The binder covers a surface of a phage repressor protein from an unclassified Haloferax, made up mainly of one helix and the loops on either side of it. All structures described here, and all gains, losses and ties in binding, are computed rather than measured.

Target sequence: MTGNDDKILELLAQGRLALSKKAIMVNFELSGIDISYSTVKRRLPMLEDAGLVELVREQGGYYRITDQGISYLNEEFEPPEI

Starting minibinder, 86 residues: NNPPPAESAESAAENAAAAEYTESLLNAGGEDADEFINRMQGADREGKIAILEDFLAMVRRHDTSIPLTQVVIRQTEETIARLKAQ

Predicted complex (target, then binder):
Amino acid sequence: MTGNDDKILELLAQGRLALSKKAIMVNFELSGIDISYSTVKRRLPMLEDAGLVELVREQGGYYRITDQGISYLNEEFEPPEI
Amino acid sequence: NNPPPAESAESAAENAAAAEYTESLLNAGGEDADEFINRMQGADREGKIAILEDFLAMVRRHDTSIPLTQVVIRQTEETIARLKAQ
């Protein structure tokens, strides 16, 4: 887990909406969060493998945070090394 | 507990809702999200300010009655202010 992972999870936890990779990246650019698009594309599948997010729509790559992802943000869960 | 900072909690939920909505605003302005992302990532601080100010001008010319549009405007203004303060 990295600090970039926390930023992705924190955004998805806000309202628990399914967001596309593009929408996540546009938000980071508008928010001044310095995370590359390649990082977002690489980390989302890894966060899914760790059970912290779930892919809910393959077309567009839409992800939603899981209950386990919320538990991680609340410091109630430590995921496997990724 | 005094009246909570309800604006902060709603602002966080609004940020997530605005993320997907911002892509639709870019498309309405004739720009794909990938193009916007590439321009922002390739720009220095002053370039980012210019891109964001152009985005704001486009949004303000179209439709500002939608609450999510107002969130996007506020978010963008705050980021511009932070960049200018550096």

The target helix presents nonpolar V26 and L30 among the charged and polar K22, N27, E29 and S31. Binder helix 1 runs from target Q14 to L30, helix 2 meets target K22, E29 and Y37, and helices 3 and 4 gather around target L30. Each step makes one or two swaps in the parent, the best design so far.

## Step 1: E20W and D32N

E20W and D32N, placed together in the parent, seem unfavorable to predicted binding. Binder E20 in helix 1 only grazes target A18, L19, A23 and Y62, while binder D32, in a loop, forms a salt bridge with target K22. The variant cannot be placed reliably on the target. Either the bulky indole or the loss of charge beside the lysine could be responsible, and neither swap is kept.

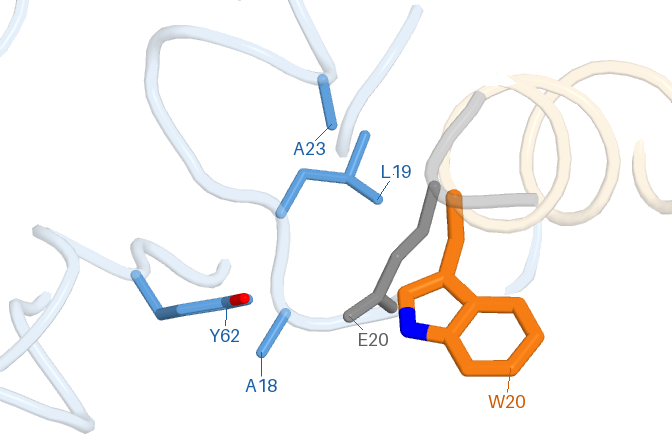
E20W near target A18, L19, A23 and Y62, with the old side chain gray, the new one orange and target residues blue. Each close-up shows one of several predicted models, with close polar atoms joined by dashes; only those that persist from model to model count as bonds in the text.

## Step 2: F36Y and L52F

The computed effect of F36Y with L52F is strongly unfavorable. Binder F36 in helix 2 rests against target L30, which binder L52 in helix 3 also brushes. The variant has no dependable bound structure, but an added hydroxyl or a larger ring could plausibly disturb the nonpolar fit around this leucine. The parent stands.

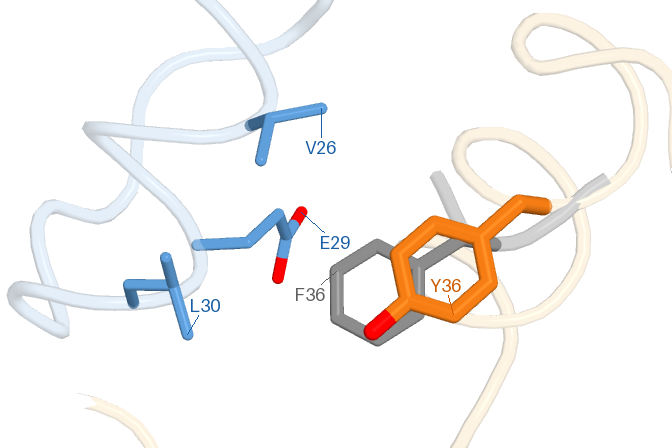
F36Y beside target V26, E29 and L30.

## Step 3: A16I

Adding A16I to the binder is expected to make binding much weaker, and it is dropped. Binder A16 in helix 1 lies against target Q14 and L17. The isoleucine's contacts are uncertain, but its branched side chain probably needs more room than this target loop leaves.

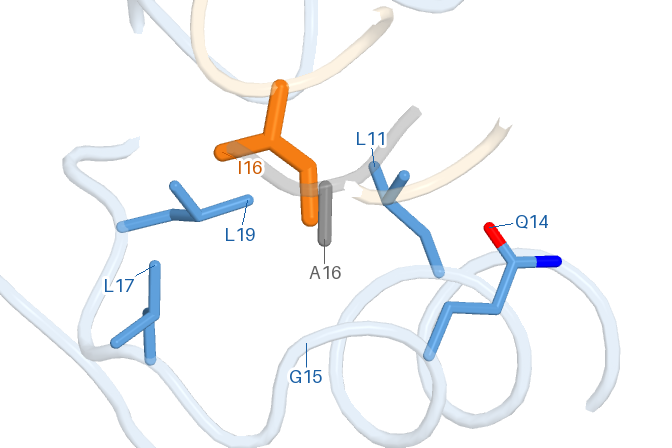
A16I among target L11, Q14, G15, L17 and L19.

## Step 4: M40G

Relative to the parent, M40G is predicted to bind worse, and it is set aside. Binder M40 in helix 2 leans on target E29, whereas the variant settles into no clear binding mode. Glycine has no side chain to supply that contact and may also loosen the helix.

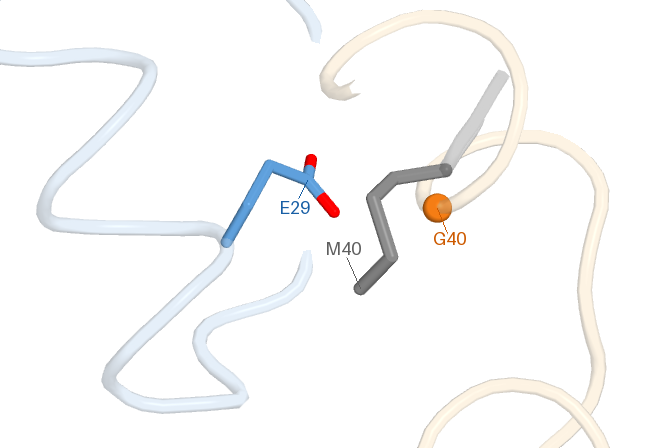
M40G opposite target E29.

## Step 5: A16F and T22L

In the model, A16F with T22L appears highly unfavorable to binding and is discarded. Both lie in binder helix 1, where A16 meets target Q14 and L17, and T22 meets target V26 and L30. No trustworthy placement emerges. A second large loss with a bulky residue at binder position 16 suggests crowding there, although T22L may contribute.

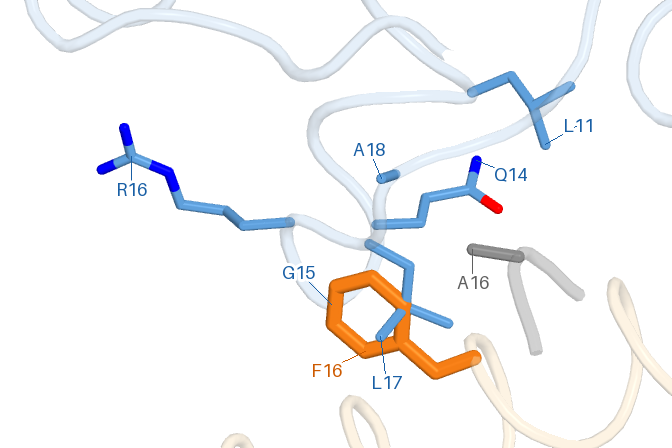
A16F, overlaid on the parent's pose, with target L11 and Q14 through A18.

## Step 6: E23A

For E23A, the estimated effect on binding is unfavorable, so the parent is retained. Binder E23 in helix 1 lies alongside target K22, and the variant's position on the target is unresolved. Alanine gives up both charge and reach, and this swap alone cannot show which matters.

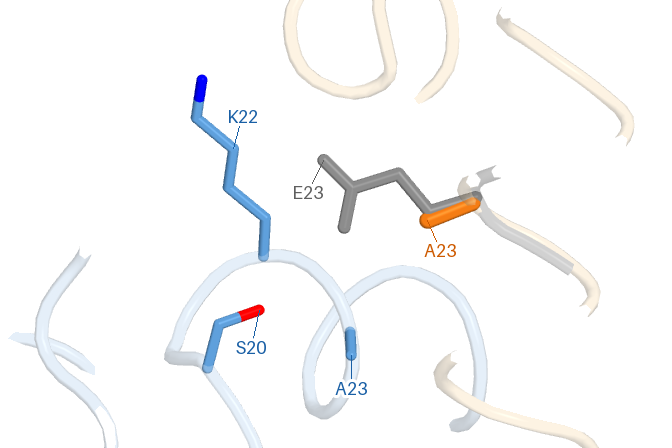
The binder's E23A swap near target S20, K22 and A23.

## Step 7: E23Y and Q41V

Introducing E23Y and Q41V should make binding far weaker, according to the prediction. The pair replaces binder E23, which touches target K22, and binder Q41 in helix 2, which hydrogen-bonds to target E29. The new contacts cannot be assigned. Valine's side chain cannot form that bond and suits helices poorly, but its effect is inseparable from the tyrosine's. Both are dropped.

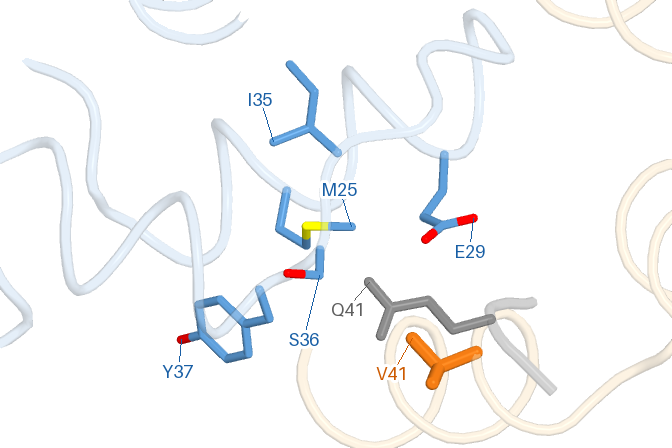
Q41V facing target M25, E29, I35, S36 and Y37.

## Step 8: Q41M

Compared with the parent, Q41M is computed to bind much worse and is not kept. The variant again lacks a reliable bound arrangement. Methionine is close to glutamine in length and favors helices, so the likely cost is the missing amide, which bonds to target E29 in the parent.

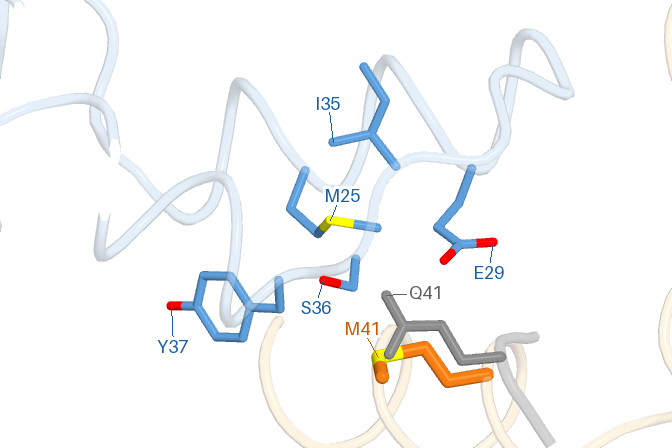
Q41M with target M25, E29, I35, S36 and Y37.

## Step 9: M40K

M40K looks very unfavorable to modelled binding, leaving the parent unchanged. Lysine could in principle pair with target E29, which binder M40 touches, yet no convincing complex forms. A charge may be costly in this packed position, and a nearby opposite charge does not guarantee a salt bridge.

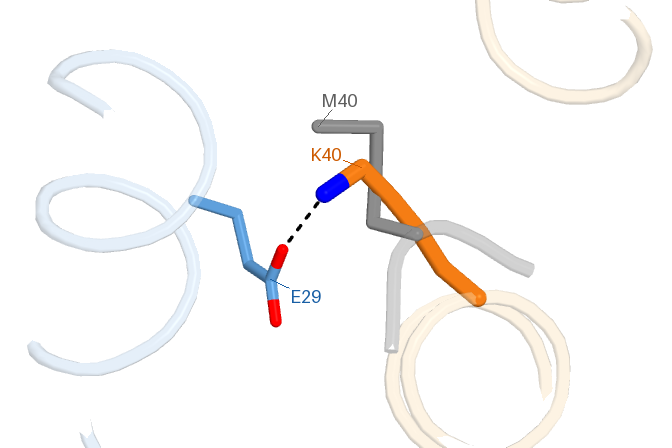
M40K next to target E29.

## Step 10: E23L

The predicted effect of E23L is favorable, and this variant becomes the parent. Binder L23 keeps the contact with target K22 and extends it to target A23 and V26. Nearby, binder A19 gains contact with target A23, and binder E20 hydrogen-bonds to the side chain and backbone of target S20. Since alanine also removes the charge but fares worse, the benefit probably comes from leucine's larger nonpolar surface.

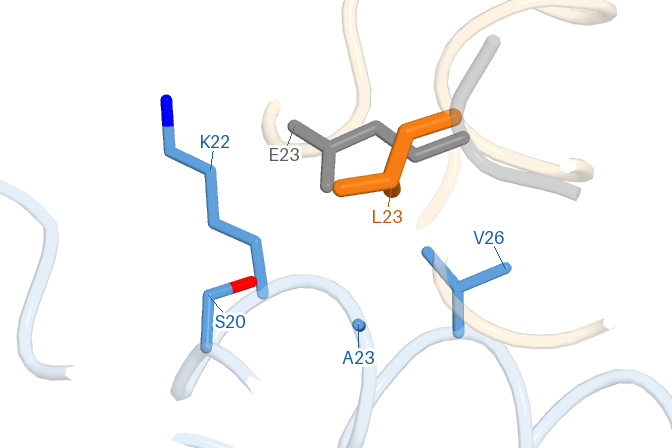
E23L beside target S20, K22, A23 and V26.

## Step 11: M40H and L83R

Adding M40H and L83R is expected to tighten binding, and both are carried forward. Binder H40 sits against target E29, as methionine does. In helix 4, binder L83 has no stable target partner, whereas R83 forms a salt bridge with target D34. Binder I37 also gains contact with target E29, while binder Q41 trades its hydrogen bond to that residue for packing against target Y37 and a bond to its backbone. The salt bridge is an attractive explanation, but the swaps are not tested separately.

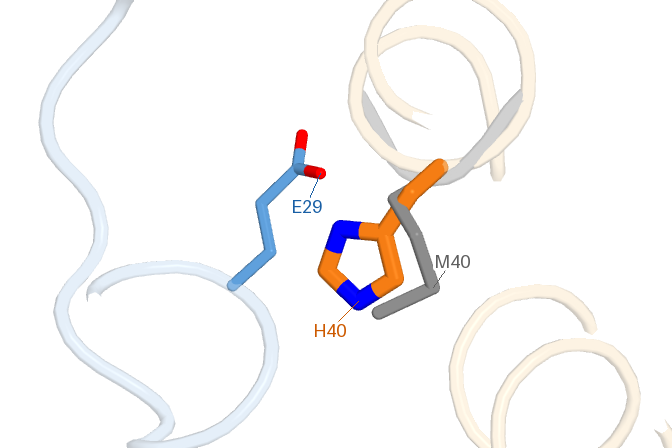
M40H alongside target E29.

## Step 12: A12L and K48E

Relative to the parent, A12L with K48E is predicted to bind worse, and the pair is dropped. In helix 1, binder L12 meets target Q14 just as alanine does. In helix 3, binder K48 skims target D34, while E48 skims target E29. Binder R83 gains a hydrogen bond to the backbone of target G32, and binder Q41 loses contact with target S36. Charge reversal near two target acids may be the cost, though the leucine cannot be excluded.

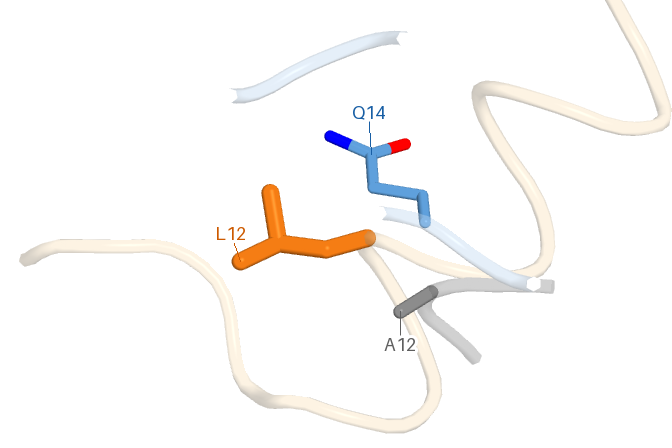
A12L opposite target Q14.

## Step 13: Q75M

Placed in the parent, Q75M seems favorable to computed binding and is adopted. Binder Q75 in helix 4 hydrogen-bonds to target S31 in the starting design, but by now only brushes target N27, L30 and S31. Methionine settles against target L30 and S31, suggesting that a flexible nonpolar chain suits this spot. Binder N15 also gains a backbone hydrogen bond with target N27, while binder Q41 stops packing against target Y37.

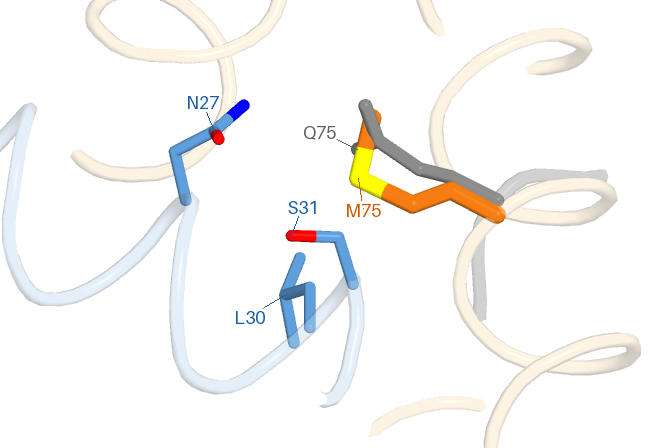
Q75M near target N27, L30 and S31.

## Step 14: M75N

The modelled effect of M75N is unfavorable, so methionine stays. Where binder M75 covers target L30 and S31, the shorter, polar asparagine scarcely reaches the leucine. Binder E20 gains a hydrogen bond to target Y62 but loses its bond to the target S20 backbone and its contact with target A23. Both amides tried at binder position 75 trail methionine, consistent with a preference for nonpolar packing.

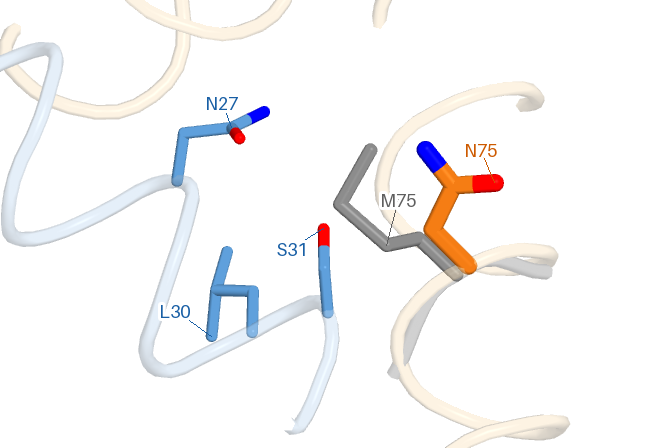
M75N with target N27, L30 and S31.

## Step 15: R83G

Putting R83G into the binder is expected to weaken binding greatly, and arginine is retained. The swap removes the side chain that pairs with target D34, and the variant has no well-defined position on the target. This supports a role for the salt bridge, although glycine may also fray the end of helix 4.

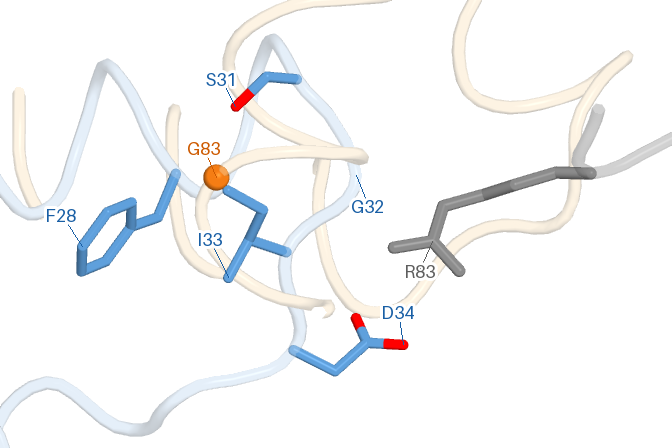
R83G, overlaid on the parent's pose, with target F28, S31, G32, I33 and D34.

## Step 16: E10A and S24K

With E10A and S24K, the binder is predicted to bind about as well as the parent, and neither swap is kept. These helix 1 positions make no lasting target contact before or after, which probably explains their tolerance. The backbone hydrogen bond between binder N15 and target N27 disappears without evident cost.

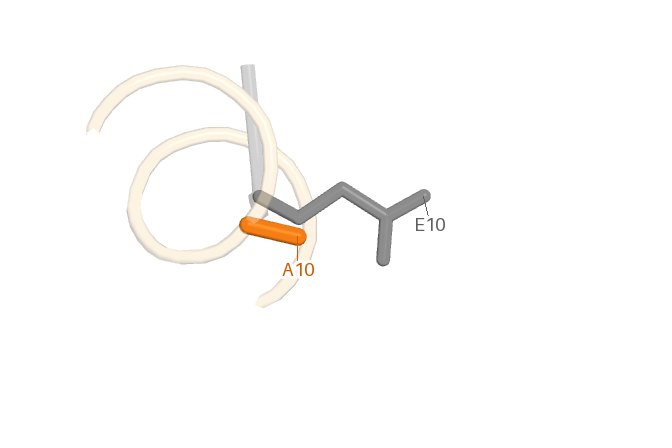
E10A, with no target residue close enough to draw.

## Step 17: R82Q

R82Q seems largely inconsequential for predicted binding, and the parent stands. Binder R82 in helix 4 hydrogen-bonds to the backbone of target S31, whereas glutamine only grazes that residue. Binder M75 also loses its contact with target S31. These interactions with the serine appear to contribute little.

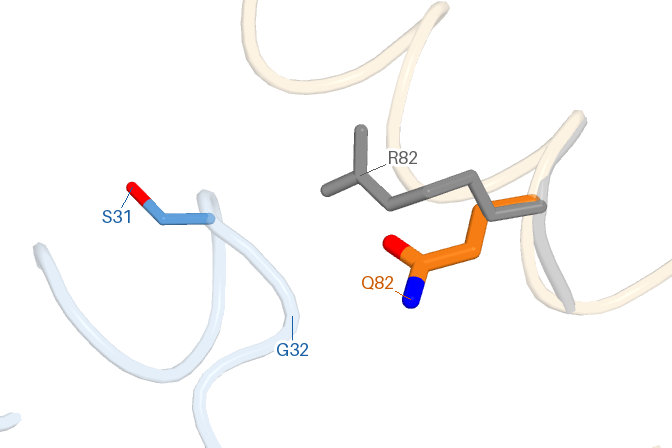
R82Q beside target S31 and G32.

## Step 18: A19G and L26F

The computed effect of A19G with L26F is favorable, and both helix 1 swaps are kept. Binder A19 touches target L19, A23 and N27, while G19 instead makes a backbone hydrogen bond with target N27. Binder L26 rests on target V26, but F26 has no persistent target contact. Binder I37 gains contact with target K22. Glycine may let the helix approach more closely, and phenylalanine may alter the binder's internal packing, but the contacts do not settle which swap helps.

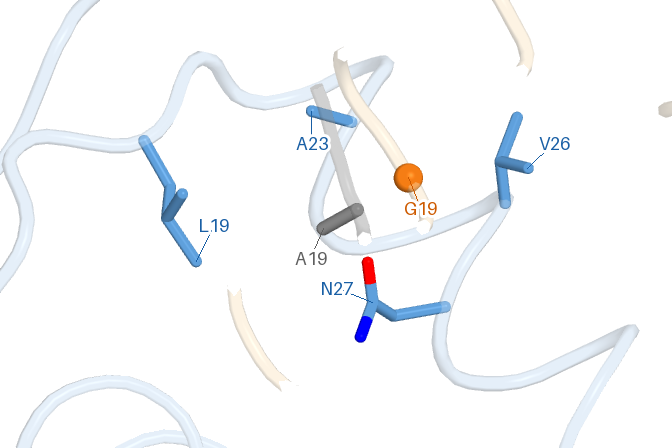
A19G among target L19, A23, V26 and N27.

## What the target asks of a binder

The best design is the product of step 18, carrying A19G, E23L, L26F, M40H, Q75M and L83R. It is predicted to bind far better than the starting design, with a confidently modelled interface.

Final sequence: NNPPPAESAESAAENAAAGEYTLSLFNAGGEDADEFINRHQGADREGKIAILEDFLAMVRRHDTSIPLTQVVIRMTEETIARRKAQ

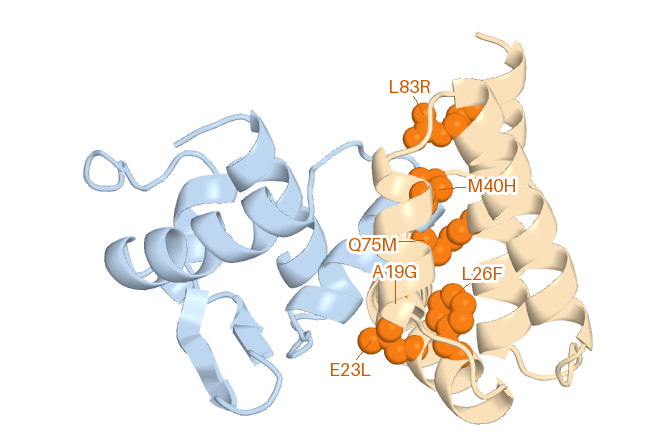
The final complex, with the target pale blue, the binder pale orange and side chains that differ from the start as orange spheres.

The predictions favor nonpolar cover along the target helix. Leucine at binder position 23 spans target K22, A23 and V26, and methionine does better than either amide at binder position 75, near target L30. Binder T22, F55 and T79 also surround that leucine, and binder I37 lies across target K22, M25, V26, E29 and Y37, though none of these binder residues is tested alone.

Around this center, the predictions favor matched polar partners. Arginine at binder position 83 pairs with target D34, and glutamine at binder position 41 hydrogen-bonds to the backbone of target Y37. The binder's own D34 pairs with target K22, and its E20 bonds to target S20 and Y62. Methionine or histidine is accommodated at binder position 40, against target E29. Where helix 1 runs close to the target, small residues are favored: alanine at binder position 16 and, at least alongside F26, glycine at 19.

The predictions argue against bulk at binder position 16, alanine at 23, glycine or lysine at 40, nonpolar replacements at 41 and glycine at 83. Enlarging binder F36 and L52 together is also strongly disfavored, while the cases against tryptophan at 20 and an acid at 48 rest only on paired swaps.